Designing a nanobody against 7,8-dihydroneopterin aldolase

The target is 7,8-dihydroneopterin aldolase, a folate biosynthesis enzyme, here from a bacterium of the FCB group. Its sequence is: MTDRLRLMNLVFHAYHGLLPEEERLGQRFEVDVELLLDLAAAGRADEPQLTVDYTDALALVEQIVTQRRFGLVEALAEALAEGIRQRFSTLEGVIIRVRKPNPPVATTFDGLEVEIERRWAPS

The binder is a nanobody (VHH) that starts from this sequence: EVQLVESGGGLVQTGGSLRLSCTASGSTLDSNLIGWYRQVPGTQYELVAGIYNDGYISYEDSVKGRFTISRDNAKNTLYLQMNSLKPEDTGMYYCAGFFYSIESESWGQGTQVTVSS

Modelled complex:
């Protein structure tokens, strides 16, 4: 069983995508991050060093989403997961959701979402 | 065919104001995103202010609190109110968006904003 710290619905204007309109106009991106870690020790002791600094995670996500460019949302999601893995060694895993709520296409729908889960089990 | 015509640019002193207008023809402003773009180094454009089809408004961080985007659908016109202008705001401003009627982007020719010290 793994506790979670959720960063819910981070919003950016960014230029990821393969369509010319996505590269030139950009679009809104929404990101969820779930950090999988044991929170019990931090919660019982009220000790900040026993958990992750979520403000570091927010800054890292913003840096990756706004300062890099990817063709595939799957690649953006992988880069987020890997960046989080490298920054926060105590995590047991991460869940990343990346949404394009308003892609530049004629279809009427609520957008698309990619969800990935990466876990780092001891070998 | 969608045409976008910008106006309202010009020379203004630091601290001054300008109001940019963008009038569309060949389509309504019904778009998934319509906004004002400024060229950044390397031939890329970045959104300065935009309105999404659900009404959400996005601003570049450097202009928040100073610029206000709005539109008048009856006049088929997009506006950018630019207050407290700084020399860093100098550039060519383009109206652009993705238009459902043509299933494609369209760009205006741009209007120059020059902010002097």
């Amino acid at each position: 069983m793994t506790d979670r710290l959720r960063l819910m619905n981070l919003v950016f204007h960014a230029y990821h995508g393969l369509l010319p309109e996505e590269e030139r106009l950009g679009q809104r991106f929404e990101v969820d991050v779930e950090l999988l870690l044991d929170l019990a020790a931090a919660g019982r002791a009220d000790e900040p060093q026993l958990t992750v600094d979520y403000t570091d995670a927010l800054a890292l996500v913003e840096q990756i989403v706004t300062q890099r460019r990817f063709g595939l949302v799957e690649a953006l999601a992988e880069a987020l997961a890997e960046g989080i893995r490298q920054r926060f060694s105590t995590l047991e895993g991460v869940i990343i959701r990346v949404r394009k709520p308003n892609p530049p296409v004629a279809t009427t729908f609520d957008g698309l979402e990619v969800e990935i889960e990466r876990r780092w089990a001891p070998s | 065919e969608v045409q976008l015509v910008e106006s309202g640019g010009g020379l203004v002193q630091t601290g001054g104001s300008l109001r940019l207008s963008c009038t569309a023809s060949g389509s309504t402003l019904d778009s998934n995103l319509i906004g004002w773009y400024r060229q950044v180094p390397g031939t890329q454009y970045e959104l300065v202010a935009g309105i999404y089809n659900d009404g959400y408004i996005s601003y570049e961080d450097s202009v928040k609190g100073r610029f206000t985007i709005s539109r008048d659908n009856a006049k088929n016109t997009l506006y950018l109110q630019m207050n407290s202008l700084k020399p860093e705001d100098t550039g060519m401003y383009y109206c652009a968006g993705f238009f459902y009627s043509i299933e494609s982007e369209s760009w205006g020719q741009g209007t120059q904003v020059t902010v002097s010290s």

Residues are numbered sequentially along each chain, not by an antibody scheme. The site on the target includes a helix carrying Glu21, Arg24 and Leu25, strands carrying His13, Gln27 and Arg28, and a loop running from Pro101 to Ala106. Every structure and binding outcome described here is computed rather than measured.

In the starting model, the binder's CDR2 faces the strands, CDR1 meets the loop, and CDR3 reaches both loop and helix, with framework residues also contributing. Each mutant is built on and compared with the template, the best design so far, and its changes carry forward only if it outperforms that template.

What happens when the binder receives Asn32→Leu/Asn53→Ser/Phe98→Tyr? The mutant roughly matches the template in silico. In CDR1, Leu32 replaces hydrogen bonds to the backbone of target Asn102 and Pro103 with packing against Asn102, while still touching Pro104. In CDR2, Ser53 loses a hydrogen bond to target Asn102, and in CDR3, Tyr98 keeps the partners of the phenylalanine. The lost bonds seem either dispensable or offset within this combination.

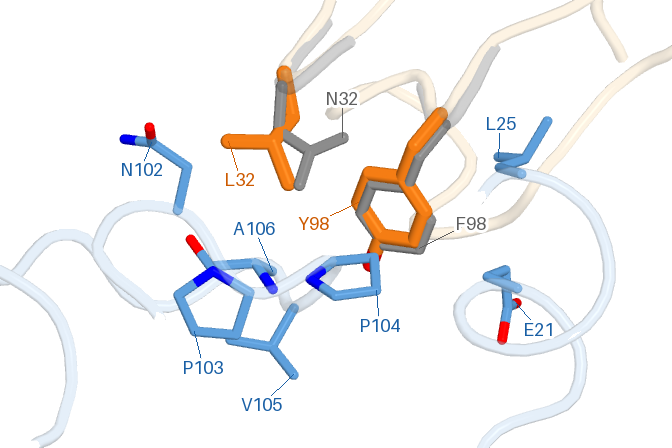
Phe98→Tyr and Asn32→Leu are shown near target Glu21, Asn102 and Pro104, with old side chains gray, new ones orange and target residues blue. Here and below, any dashes link polar atoms that lie close in one sampled model; only those that persist from model to model count as bonds in the text.

How does Phe98→Val fare on its own? It underperforms the template in silico. The binder's phenylalanine spans target Glu21 on the helix and Pro104 and Val105 on the loop, whereas valine reaches only Glu21. Valine is also hydrophobic, but it is probably too short to bridge the two surfaces.

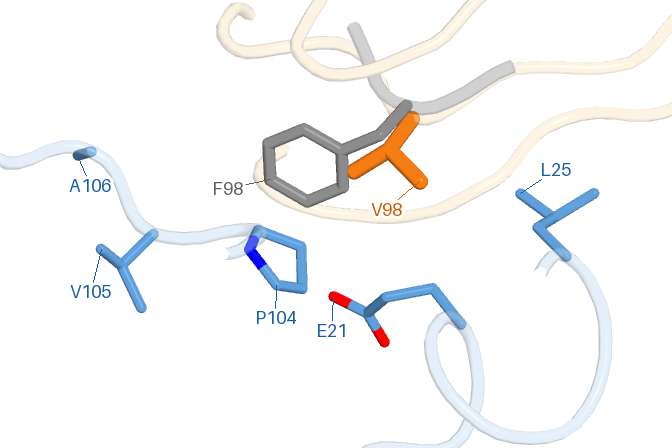
Phe98→Val is shown with target Glu21, Leu25, Pro104 and Val105.

What does lengthening a CDR2 amide through Asn53→Gln do? In silico, performance stays about level. The asparagine hydrogen-bonds to target Asn102, while the glutamine finds no lasting partner, which suggests that this bond contributes little.

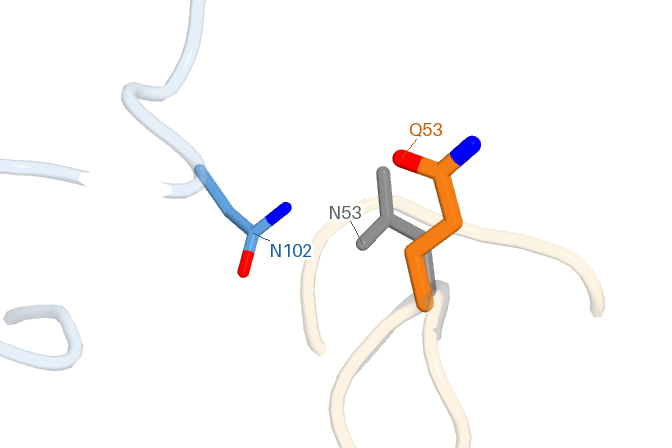
Asn53→Gln is shown beside target Asn102.

How does the binder respond to Tyr52→Arg/Ser58→Arg/Glu103→Val? It underperforms by a wide margin in silico. In the template's CDR2, Tyr52 hydrogen-bonds to target His13 and lies against Gln27 and Arg28, while Ser58 grazes target His13. In CDR3, Glu103 rests on target Ala106. The mutant cannot be placed reliably, so its contacts are unknown. Added positive charge near target Arg28 is a plausible cause, though this mutant does not separate the changes.

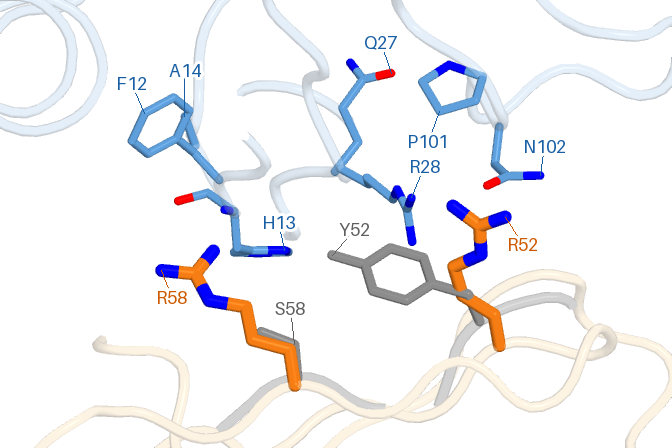
Tyr52→Arg and Ser58→Arg are shown with the mutant laid onto the template's pose, near target His13, Gln27 and Arg28.

What follows from Glu105→Thr in CDR3? The mutant underperforms in silico. The glutamate forms a salt bridge with target Arg24, although it also sits near the like charge of target Glu21. Threonine still touches target Glu21 and Leu25 but loses Arg24 entirely. The link to that arginine appears to be worth more than relief from the repulsion.

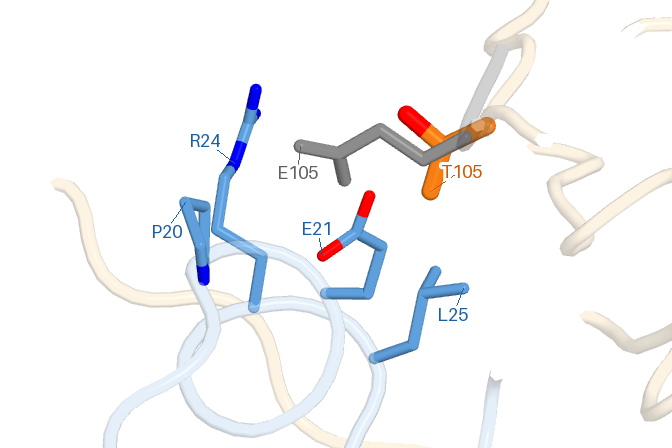
Glu105→Thr is shown with target Pro20, Glu21, Arg24 and Leu25.

Where does Asn32→Ser leave the design? This mutant outperforms the template in silico and takes its place. The smaller CDR1 residue gives up the asparagine's hydrogen bonds to the target loop and makes no steady contact itself. Elsewhere, binder Tyr100 gains a hydrogen bond to the backbone of target Asn102, binder Asn53 packs against that same residue, and binder Tyr52 settles against target His13, though some other contacts lapse. Serine may give its neighbors room to adjust.

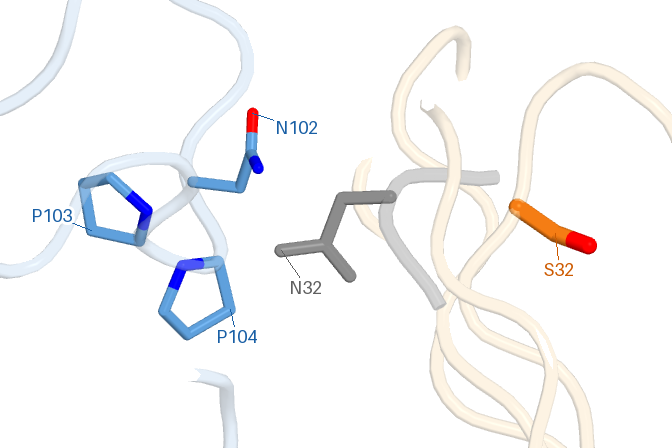
Asn32→Ser is shown with target Asn102, Pro103 and Pro104.

With Ser32 in place, what is the effect of Tyr100→Leu? The two designs perform about equally in silico. This CDR3 position loses its hydrogen bond and packing with target Asn102, and leucine only brushes target Val105 and Ala106. Gains elsewhere, including a salt bridge from binder Asp54 to target Arg28, may compensate.

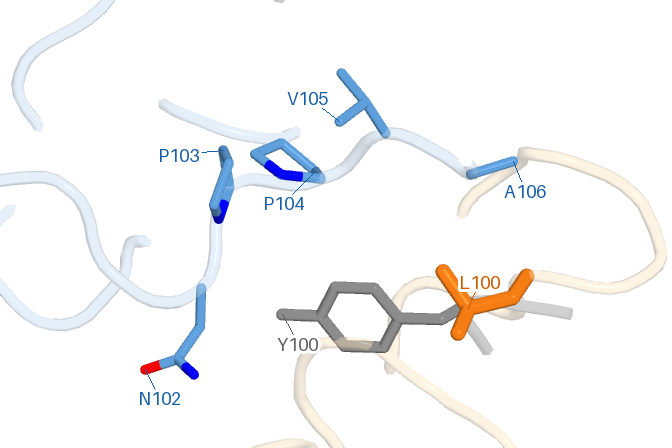
Tyr100→Leu is shown along the target loop from Asn102 to Ala106.

What does Tyr52→Arg do by itself? It underperforms severely in silico. The tyrosine fits against target His13, Gln27 and Arg28, but with arginine the model finds no dependable binding arrangement. This change alone is therefore enough for a large loss, perhaps because it both removes the ring and brings a positive charge toward target Arg28.

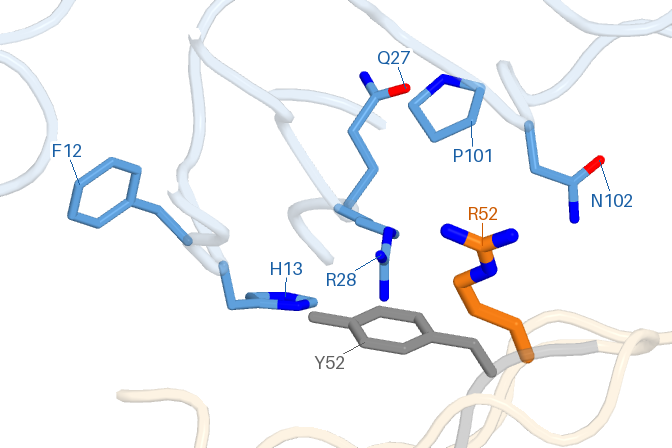
Tyr52→Arg is shown with target His13, Gln27, Arg28 and Asn102.

How does the pair Asn53→Leu/Tyr100→Asp compare with the template? In silico, it underperforms greatly. Both original binder residues hydrogen-bond to target Asn102, and neither replacement holds any contact. The binder shifts, and its Tyr52 stops packing against target His13 and Gln27. Other changes at each position have been tolerated, so the cause may be losing both links together or placing a charge by a largely nonpolar loop.

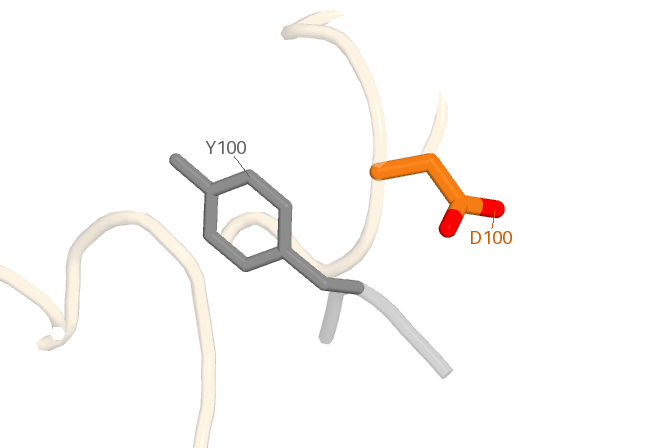
Tyr100→Asp is shown with the old binder laid onto the new pose and no target residue close enough to draw.

What comes of Asp30→Tyr in CDR1? It makes no appreciable difference in silico. Neither side chain engages the target steadily, and although contacts reshuffle elsewhere, this position seems to lie outside the working interface.

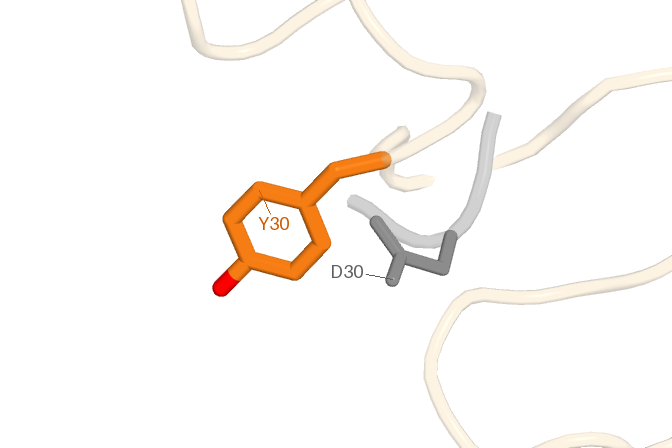
Asp30→Tyr is shown with the old binder laid onto the new pose, too far from any target residue for one to be drawn.

How does Tyr52→Asp/Phe98→Ile turn out? The mutant is about on a par with the template in silico. Binder Asp52 exchanges the tyrosine's hydrogen bond and packing for a salt bridge with target Arg28, which binder Asp54 now also pairs with. Binder Ile98 keeps target Glu21 and Pro104 and adds Leu25. Charge pairing may make up for the missing ring, but the isoleucine could share in that.

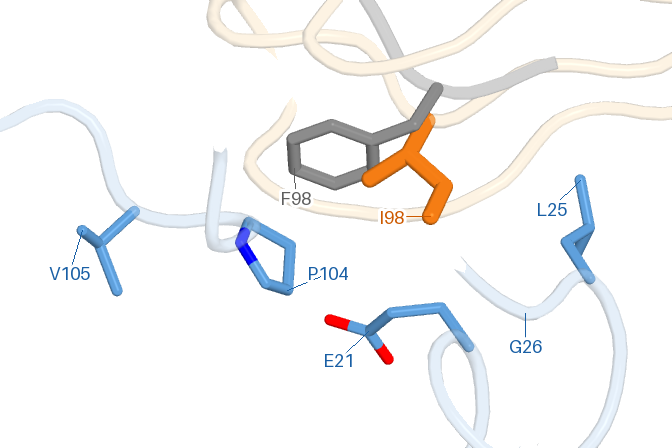
Phe98→Ile is shown with target Glu21, Leu25, Pro104 and Val105.

What is the result of Thr28→Ile/Leu33→Ile/Tyr56→Glu? The combination outperforms the template in silico, and all three changes carry forward. In CDR1, Ile33 packs against target Leu25, which the leucine only skims, while position 28 stays out of contact. In CDR2, Glu56 loses the tyrosine's contact with target Val11 but stays against target Arg28. Closer hydrophobic packing and a complementary charge are both plausible contributors, and neither is tested alone.

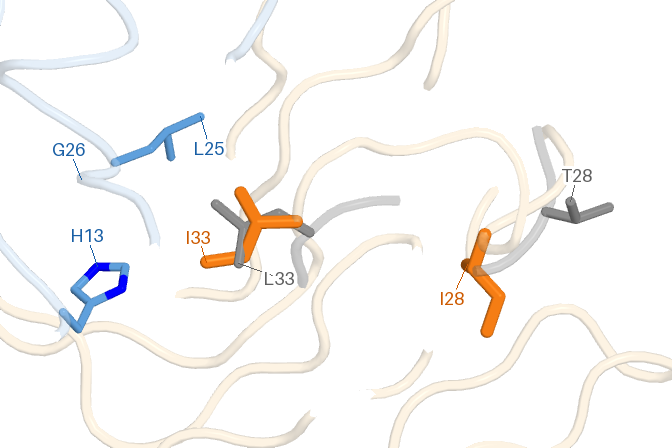
Leu33→Ile and Thr28→Ile are shown with target His13, Leu25 and Gly26.

How does this new template take Tyr52→His? The mutant underperforms heavily in silico. Histidine keeps contact with target Arg28 but loses His13 and Gln27, and a new salt bridge from binder Glu56 to target Arg28 does not cover the loss. An aromatic ring alone seems insufficient without the reach and hydroxyl of tyrosine.

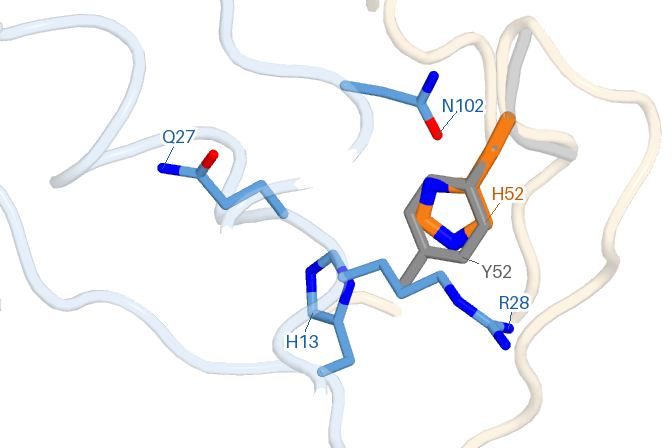
Tyr52→His is shown with target His13, Gln27, Arg28 and Asn102.

What about the same histidine within Ile33→Leu/Tyr52→His/Asp54→His? This mutant also underperforms by a large margin in silico. Binder His52 again touches only target Arg28, and binder Leu33 loosens the contact with target Leu25. Binder His54 gains a hydrogen bond to target Asn102, with no sign of a rescue. The change at position 52 could account for a loss of this size.

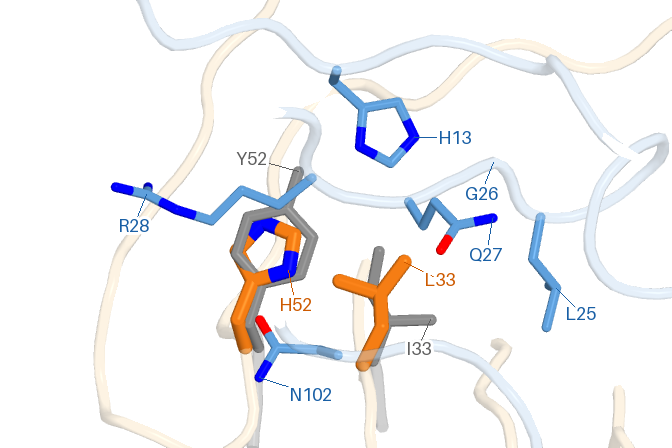
Tyr52→His and Ile33→Leu are shown with target His13, Leu25, Gln27 and Arg28.

What does Asn53→Lys/Tyr100→Leu bring? It outperforms the template in silico and replaces it. Binder Leu100 lies along target Pro104, Val105 and Ala106, a nonpolar stretch suited to an aliphatic side chain, where the tyrosine meets only Val105. Binder Lys53, like the asparagine, hardly touches target Asn102, but its neighbor Asp54 now hydrogen-bonds to that residue. Because Tyr100→Leu alone is neutral on an earlier template, the gain may depend on Lys53 or on the changes adopted in between.

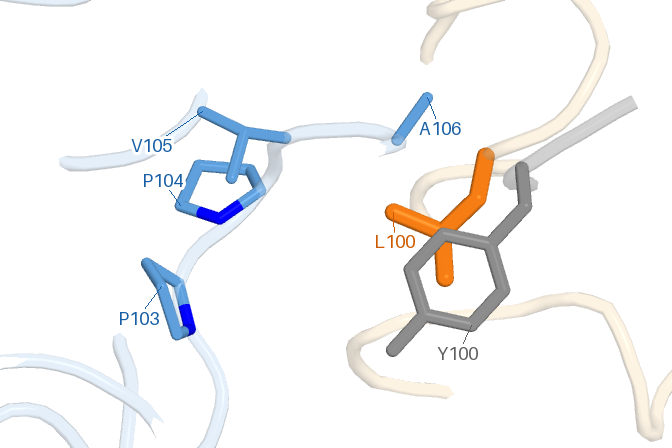
Tyr100→Leu is shown with target Pro103, Pro104, Val105 and Ala106.

How do the larger side chains of Ser58→Gln/Ala96→Leu/Leu100→Phe perform? Together they underperform in silico. Gln58 in CDR2 and Leu96 in CDR3 turn glancing contacts into packing against target His13 and Leu25, respectively, while binder Phe100 keeps the leucine's partners. Meanwhile, binder Glu56 stops packing against target Arg28, and binder Glu105 moves from target Glu21 to Leu25. Crowding is possible, but the contacts do not clearly explain the result.

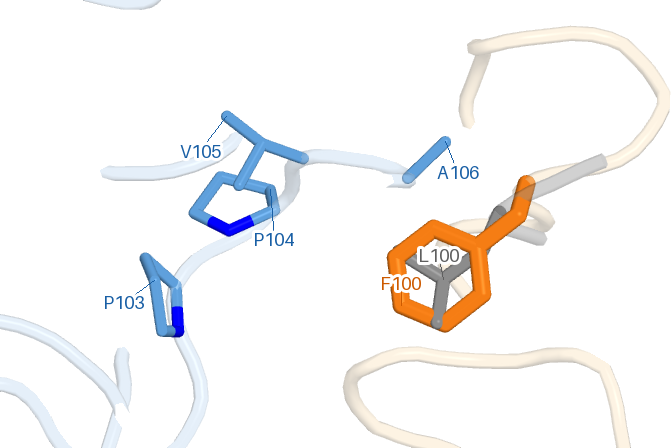
Leu100→Phe is shown along the target loop from Pro103 to Ala106.

What happens with Tyr52→Leu? In silico, the mutant underperforms sharply. Of the tyrosine's target partners, His13, Gln27, Arg28 and Asn102, leucine retains only Arg28, and binder Asp54 and Glu56 lose contacts too. Hydrophobicity alone apparently cannot serve this polar patch.

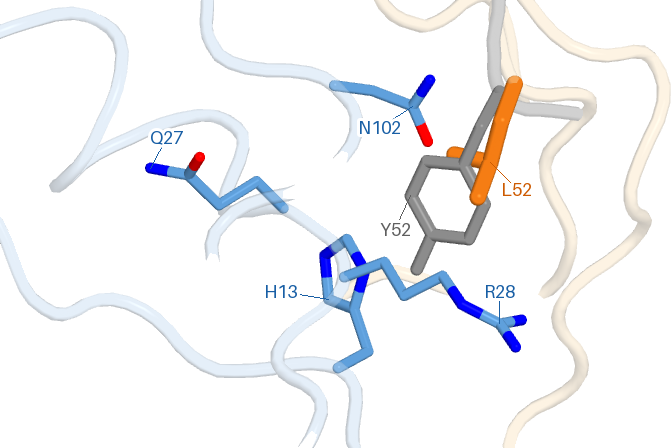
Tyr52→Leu is shown with target His13, Gln27, Arg28 and Asn102.

How does Tyr52→Glu/Gly97→Glu fare? It underperforms in silico, though not by a wide margin. Binder Glu52 packs against target Gln27, Arg28 and Asn102 and hydrogen-bonds to Asn102 and the Arg28 backbone, but loses His13. In CDR3, Glu97 only grazes target Leu25, as the glycine does. The cost could come from the lost histidine contact or from replacing a flexible glycine with a charged residue.

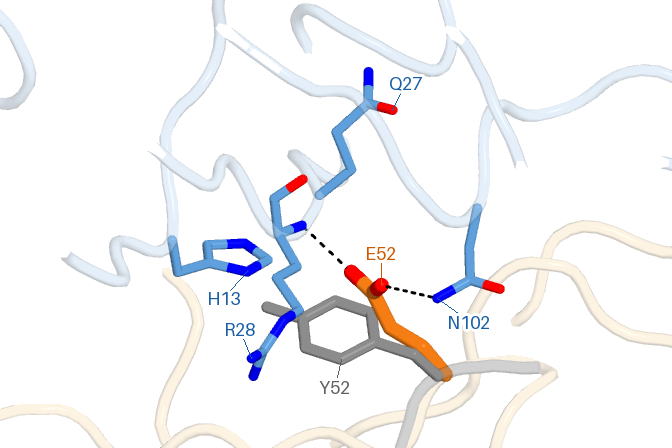
Tyr52→Glu is shown with target His13, Gln27, Arg28 and Asn102.

The best design overall carries Thr28→Ile/Asn32→Ser/Leu33→Ile/Asn53→Lys/Tyr56→Glu/Tyr100→Leu. It far outperforms the starting nanobody in silico, and its interface is predicted with confidence. Its sequence is: EVQLVESGGGLVQTGGSLRLSCTASGSILDSSIIGWYRQVPGTQYELVAGIYKDGEISYEDSVKGRFTISRDNAKNTLYLQMNSLKPEDTGMYYCAGFFLSIESESWGQGTQVTVSS

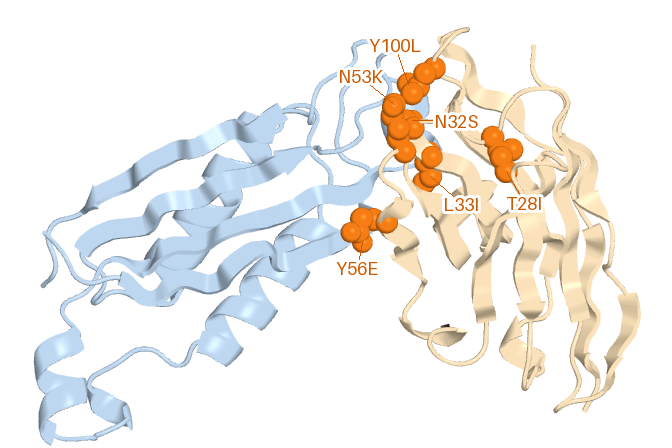
The whole final complex is shown with the target pale blue, the binder pale orange and the side chains that differ from the start as orange spheres.

Against the target's strands, the predictions favor tyrosine at binder position 52, where it hydrogen-bonds to target His13 and packs across Gln27, Arg28 and Asn102. Acidic neighbors appear to suit this region, with binder Glu56 forming a salt bridge to target Arg28 and binder Asp54 bonding to target Asn102. Binder Leu47, never varied, adds contacts with target His13 and Tyr15.

At the helix, the favored design surrounds target Leu25 with binder Ile33 and the unvaried framework residues Tyr37 and Trp107, and pairs target Arg24 with binder Glu105. Along the target loop, the predictions favor a small serine at binder position 32, a sizable hydrophobic residue such as phenylalanine at 98 and, in the final setting, leucine at 100.

The predictions disfavor arginine, histidine and leucine at binder position 52 most strongly, and the only replacement there that holds level is aspartate accompanied by Ile98. They also argue against shrinking position 98 to valine, giving up the salt bridge at 105, combining Leu53 with Asp100, and enlarging positions 58, 96 and 100 together.